Engineer: The target is an ABM domain-containing protein from an unclassified Streptomyces, possibly just one domain of it. The binder is a nanobody, numbered sequentially along its chain.

Target: MPFHVRLRFGPPPSPAITGTWDSEATAERKFRGFIGRYGSRADVRIELLEETADGQLIVVRRWTKDHGEETRPRS

Starting design: QVQLQESGGGLVQAGGSLRLSCAASGGTFSIALMGWFRQAPGKEREFVAASNKKLELTYYADSVRGRFTISRDNAKNTVYLEMNSLKPEDTAVYYCAAARSEDSLEVSEKNFDFWGQGTQVTVSS

Predicted starting complex, target first:
Amino acid sequence: MPFHVRLRFGPPPSPAITGTWDSEATAERKFRGFIGRYGSRADVRIELLEETADGQLIVVRRWTKDHGEETRPRS
Amino acid sequence: QVQLQESGGGLVQAGGSLRLSCAASGGTFSIALMGWFRQAPGKEREFVAASNKKLELTYYADSVRGRFTISRDNAKNTVYLEMNSLKPEDTAVYYCAAARSEDSLEVSEKNFDFWGQGTQVTVSS
Repeated sequence: MPFHVRLRFGPPPSPAITGTWDSEATAERKFRGFIGRYGSRADVRIELLEETADGQLIVVRRWTKDHGEETRPRS
Repeated sequence: QVQLQESGGGLVQAGGSLRLSCAASGGTFSIALMGWFRQAPGKEREFVAASNKKLELTYYADSVRGRFTISRDNAKNTVYLEMNSLKPEDTAVYYCAAARSEDSLEVSEKNFDFWGQGTQVTVSS
């Protein structure tokens, strides 16, 4: 199952920027790399996404400058 | 001097599909970001989609995400836009655009250095 990293610079409707990789390890490495390069920007949101069995994308981890790295809270 | 040549525009009925192509020539080794903007009559030119080969990223405007797919053929320095489930509001002149190999992720019009002449896409209801 593919894994995704999504970035936005500003609130919607700003474009969604997405990378897709075959392995979770690669996607996590890309996620952290993008945080290292762009994470200090006040307007950036960087998200690691997982595909559910029915094809929906769920944000598993998120970076913003104000909150740092967050893991999806259980509800 | 980089030149961009679009092709594939035309008339299609709503719900239909088109595939646009944009071939880059001249000094293309410096280009990492290629993509598409569009301009409908009376509106500002807006971003549609782009591909950055250096960063392995694709970019989609929310209005086209899920319906349009950008892809590239690096051997030909060509980018493609597959447009599915077309709507009358997709009617516009579509412009190919390219940017040098820089690390900027912004896709505003000002970040693109090279532009094609445009190809008309018309979606009838």

How does it sit?

Analyst: Structures and binding effects alike are computed here, and none has been tested experimentally. The binder's CDR2 runs along a target strand, with T58 and framework Y60 making backbone hydrogen bonds to target T18 and A16. Binder L57 and Y59 rest on target I17, and L57 also meets target F34. Binder E56 engages target W21 and K30. In CDR3, D103 pairs with target R37, while L105 lies against target F9, I17 and Y38.

Engineer: What does L57->Y + T58->W do?

Analyst: Predicted binding is greatly reduced, with no reliable pose. Both CDR2 residues grow into aromatics, which may crowd the contacts with target I17, F34 and T18.

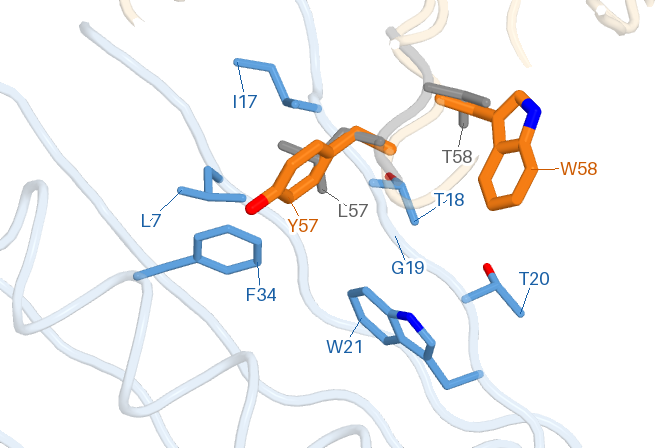
L57->Y + T58->W overlaid on the earlier pose near target I17, T18 and F34, with old side chains gray, new ones orange and target residues blue. In every panel, a dashed line is a polar contact in that particular model; the text follows the consensus of the predictions, so the two can differ.

Engineer: And T58->G?

Analyst: It ranks far lower, and the model cannot place it confidently. Threonine bonds to target T18 through both backbone and side chain. Glycine lacks the hydroxyl, and its flexibility probably loosens the strand pairing.

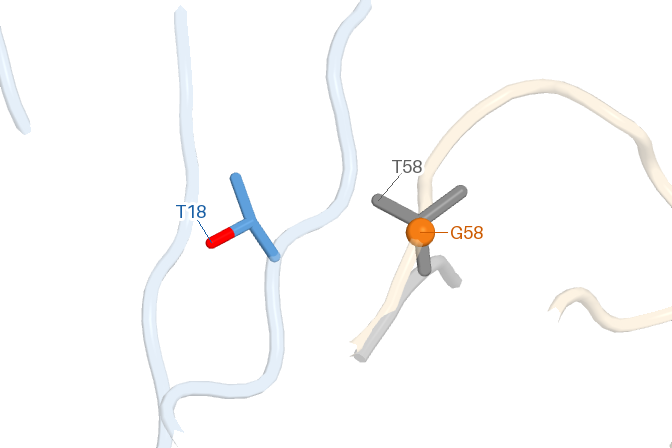
T58->G overlaid on the earlier pose beside target T18.

Engineer: What about L57->H?

Analyst: The variant is much less likely to bind, by the model, and its position is uncertain. A flat, polar ring presumably fits against hydrophobic target I17 and F34 less well than leucine.

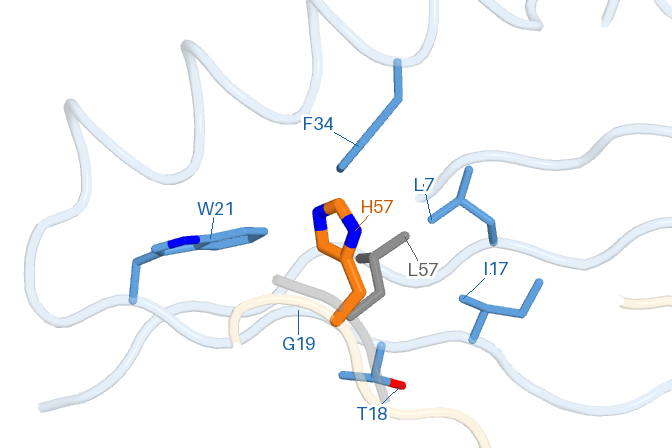
L57->H overlaid on the earlier pose near target I17 and F34.

Engineer: How does L57->N + Y59->P + D103->G fare?

Analyst: It underperforms badly in silico, without a dependable pose. The substitutions remove two side chains that cover target I17 and the acid that pairs with target R37. Proline could also distort the strand, but the effects cannot be separated.

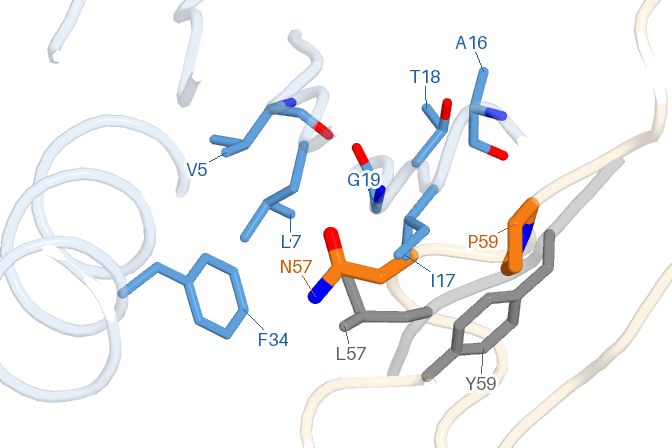
L57->N + Y59->P overlaid on the earlier pose near target A16, I17 and F34.

Engineer: And L55->V + L57->Y + T58->Y?

Analyst: That is far inferior by the score, with no convincing placement. Binder L55 only grazes the target, so I suspect the bulky rings at 57 and 58, facing target I17 and T18, though this trial isolates neither.

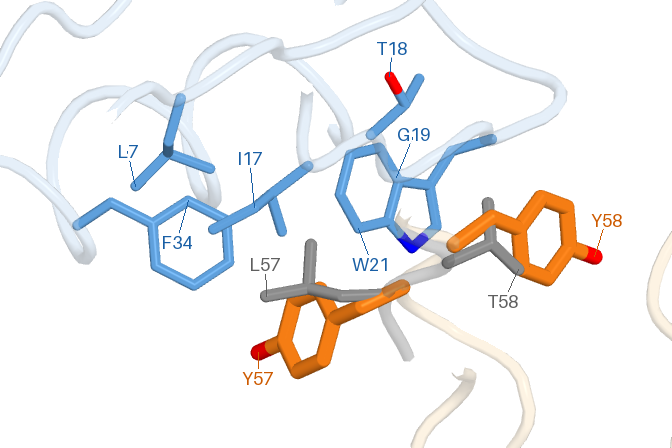
L57->Y + T58->Y overlaid on the earlier pose near target I17, T18 and F34.

Engineer: What happens with S101->D + E102->R + S108->A?

Analyst: Predicted binding is improved, making this the running best. None of these CDR3 positions touches the target consistently, before or after, although binder R65 gains contact with target A16. Loop shape or charge may matter, but the contacts do not single out a cause.

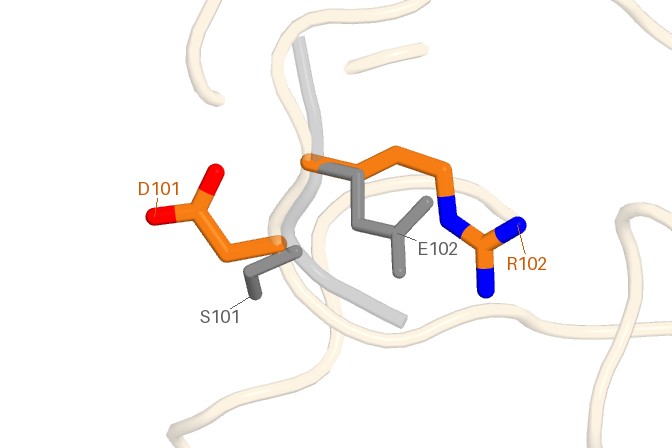
S101->D + E102->R, with no target residue close enough to draw.

Engineer: And L105->P on that design?

Analyst: It ranks higher and is carried forward. Proline keeps leucine's contacts with target F9 and Y38 but gives up I17. The binder also loses T58's side-chain hydrogen bond and D103's salt bridge. Proline's ring may compensate by stiffening CDR3 in a shape that suits the two aromatics.

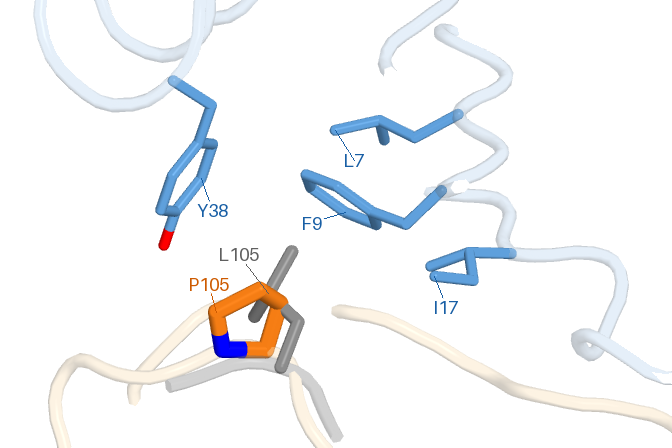
L105->P near target F9, I17 and Y38.

Engineer: What about L55->F + Y59->Q?

Analyst: Predicted binding is sharply reduced, and no clear pose emerges. Binder L55 only brushes target F34, R37 and Y38, among others, while Y59 lies on target P15 and I17. Added bulk or the loss of that aromatic cover could be responsible.

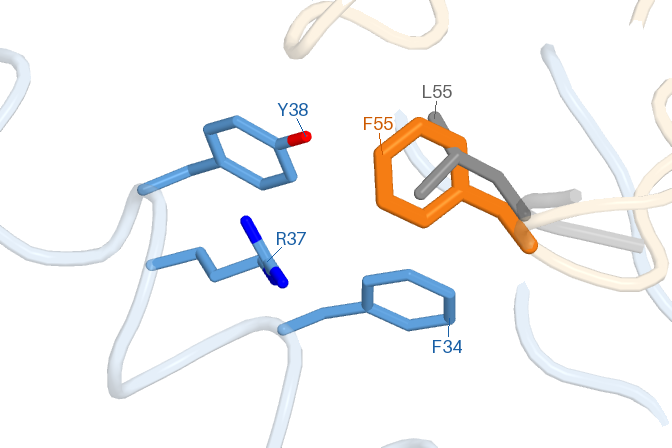
L55->F near target F34, R37 and Y38.

Engineer: How about E56->M + T58->K + S104->T?

Analyst: This ranks far below the running best and cannot be placed reliably. Methionine cannot reproduce glutamate's salt bridge to target K30, and lysine replaces the threonine paired with target T18. Binder S104 has only a glancing contact with target Y38, so the CDR2 changes seem the likelier cause.

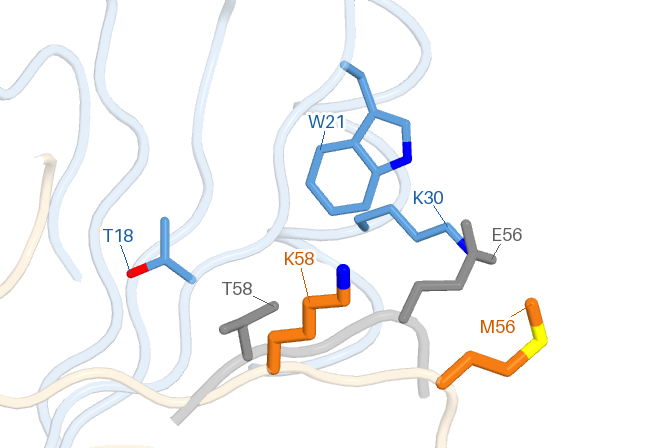
E56->M + T58->K near target T18, W21 and K30.

Engineer: And L57->Y alone?

Analyst: It underperforms heavily in silico, again with an unresolved pose, so tyrosine needs no partner substitution to do harm. Together with the histidine result, this suggests that the space by target I17 and F34 suits a compact aliphatic side chain.

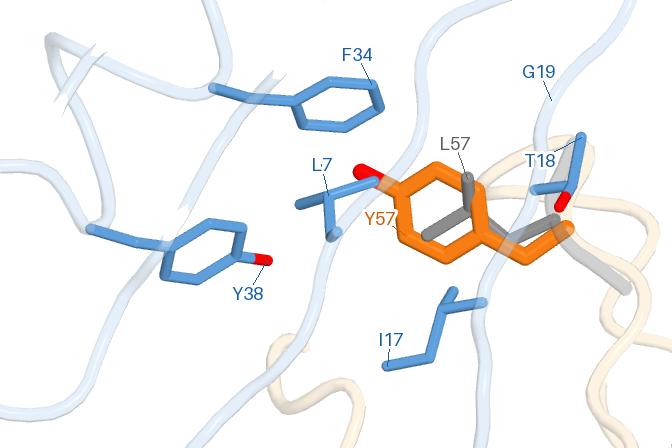
L57->Y overlaid on the earlier pose near target I17 and F34.

Engineer: What does Y59->L do?

Analyst: The model finds it much less likely to bind and offers no trustworthy pose. Leucine is hydrophobic, but probably cannot span target P15 and I17 as tyrosine's broad ring does.

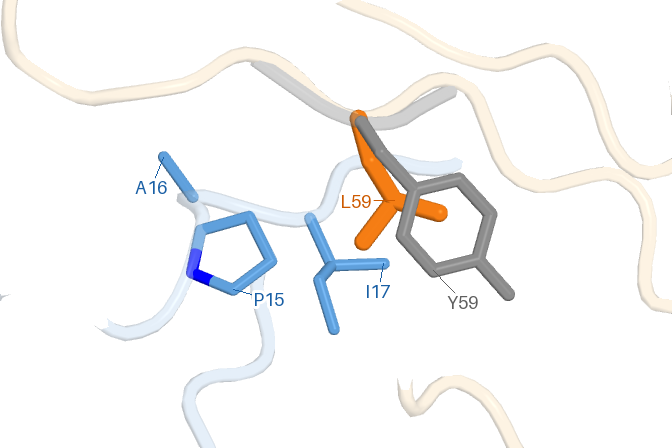
Y59->L overlaid on the earlier pose near target P15 and I17.

Engineer: What about A108->P + E109->P?

Analyst: The pair is superior by the score and becomes the running best. Neither position has a lasting target contact in either design, but binder E106 now rests against target F9. The prolines may restrain CDR3 and so position E106, though their separate contributions are unknown.

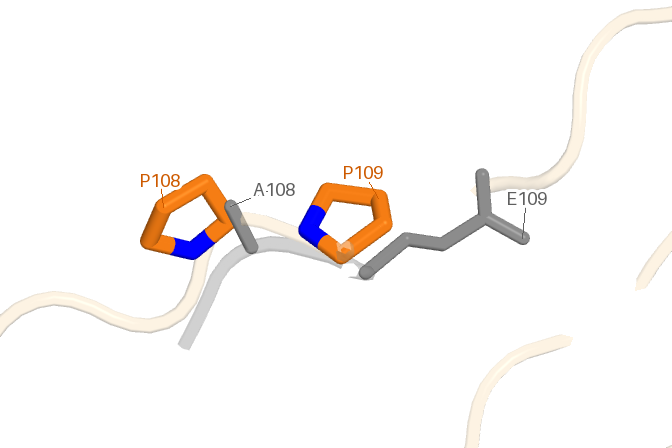
A108->P + E109->P, with no target residue close enough to draw.

Engineer: And K54->F?

Analyst: It ranks much lower. Neither lysine nor phenylalanine at this CDR2 position contacts the target steadily. Binder T58 regains its side-chain hydrogen bond to target T18, while binder R65 leaves target A16. Those small shifts do not explain so large a drop.

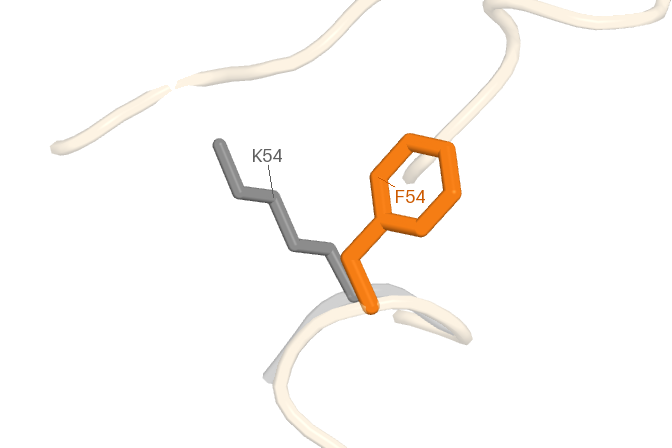
K54->F, with no target residue close enough to draw.

Engineer: How does Y59->K fare?

Analyst: Predicted binding is strongly reduced, leaving the pose in doubt. A flexible, charged chain replaces the ring over target P15 and I17. As with leucine, the missing flat surface is a plausible reason.

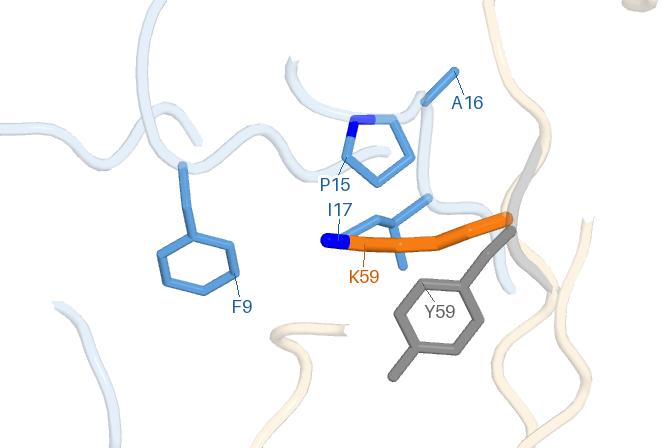
Y59->K overlaid on the earlier pose near target P15 and I17.

Engineer: What happens with R102->E + P105->L?

Analyst: Restoring these two starting residues is far inferior by the score. Leucine recovers contact with target I17 and keeps F9 and Y38, but binder E106 loses its hold on target F9. Position 102 still has no steady partner. Either reversal could matter, and touching more target residues at 105 is evidently no guarantee of a higher rank.

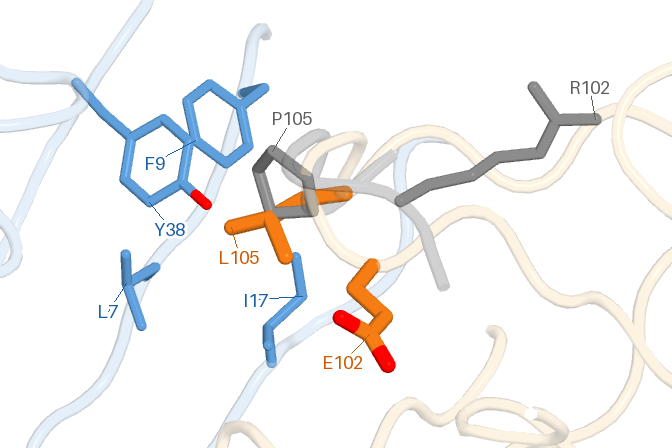
P105->L + R102->E, with target F9, I17 and Y38 drawn.

Engineer: And P105->W + E106->D?

Analyst: It is far less likely to bind, by the model, which settles on no pose. Tryptophan may be too large for proline's place against target F9 and Y38. Aspartate also shortens binder E106, which reaches target F9 and forms a salt bridge with target R41.

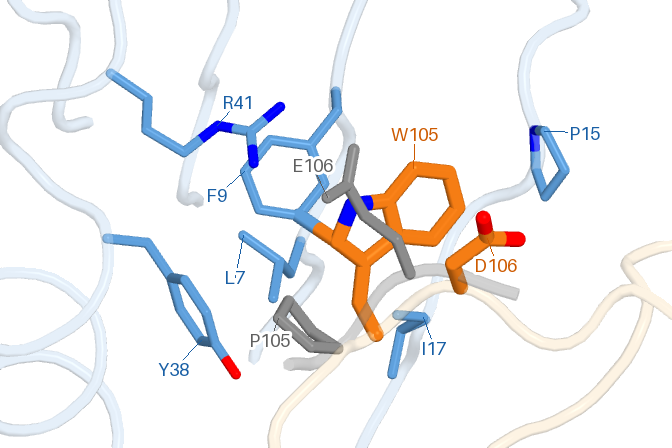
P105->W + E106->D near target F9, Y38 and R41.

Engineer: What about P105->L + E106->D?

Analyst: This underperforms by a wide margin in silico. Leucine adds target I17, while aspartate keeps the R41 salt bridge and avoids the like charge of target D43, but loses F9. Elsewhere, binder E56 and R65 lose their salt bridge to target K30 and contact with target A16, respectively. A looser loop or a shorter acid could be the cause.

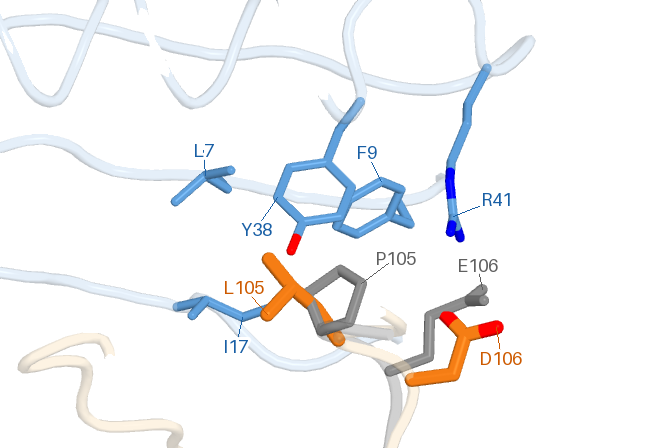
P105->L + E106->D near target F9, I17, Y38 and R41.

Engineer: How does E56->N + T58->V do?

Analyst: It ranks far lower, with no credible pose. Asparagine lacks the charge that pairs with target K30 and may miss the hydrogen bond to target W21. Valine keeps threonine's branched shape beside target T18 but not its hydroxyl. Either loss might account for the result.

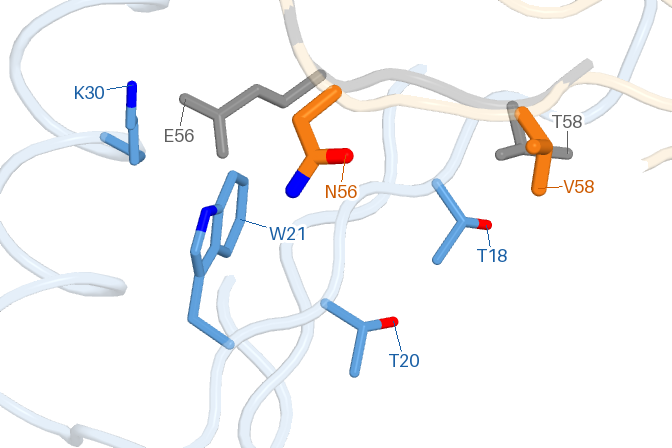
E56->N + T58->V overlaid on the earlier pose near target T18, W21 and K30.

Engineer: Which design comes out best overall?

Analyst: The one carrying S101->D + E102->R + L105->P + S108->P + E109->P, all in CDR3. It ranks far above the start, and its predicted interface is moderately confident.

Final design: QVQLQESGGGLVQAGGSLRLSCAASGGTFSIALMGWFRQAPGKEREFVAASNKKLELTYYADSVRGRFTISRDNAKNTVYLEMNSLKPEDTAVYYCAAARDRDSPEVPPKNFDFWGQGTQVTVSS

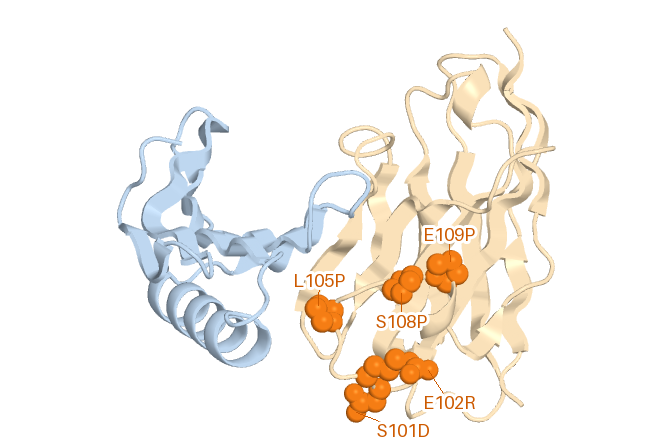
The whole final complex, with the target pale blue, the binder pale orange and side chains that differ from the start as orange spheres.

Engineer: So what does this target want from a binder?

Analyst: The predictions favor keeping CDR2 and its neighbors matched to the target strand. That means T58 and Y60 pairing with target T18 and A16, aliphatic L57 against target I17 and F34, and aromatic Y59 over target P15 and I17. Binder acids meet the surrounding positive charges, E56 with target K30, D62 with R8, D103 with R37 and E106 with R41, although none is tested alone.

In CDR3, the predictions favor proline at 105 against target F9 and Y38. They also favor the D101 and R102 combination and prolines at 108 and 109, which seem to act indirectly and whose individual effects are not isolated. They argue against tyrosine or histidine at 57, glycine at 58, leucine or lysine at 59, and phenylalanine at 54, even though that position makes no steady contact with the target.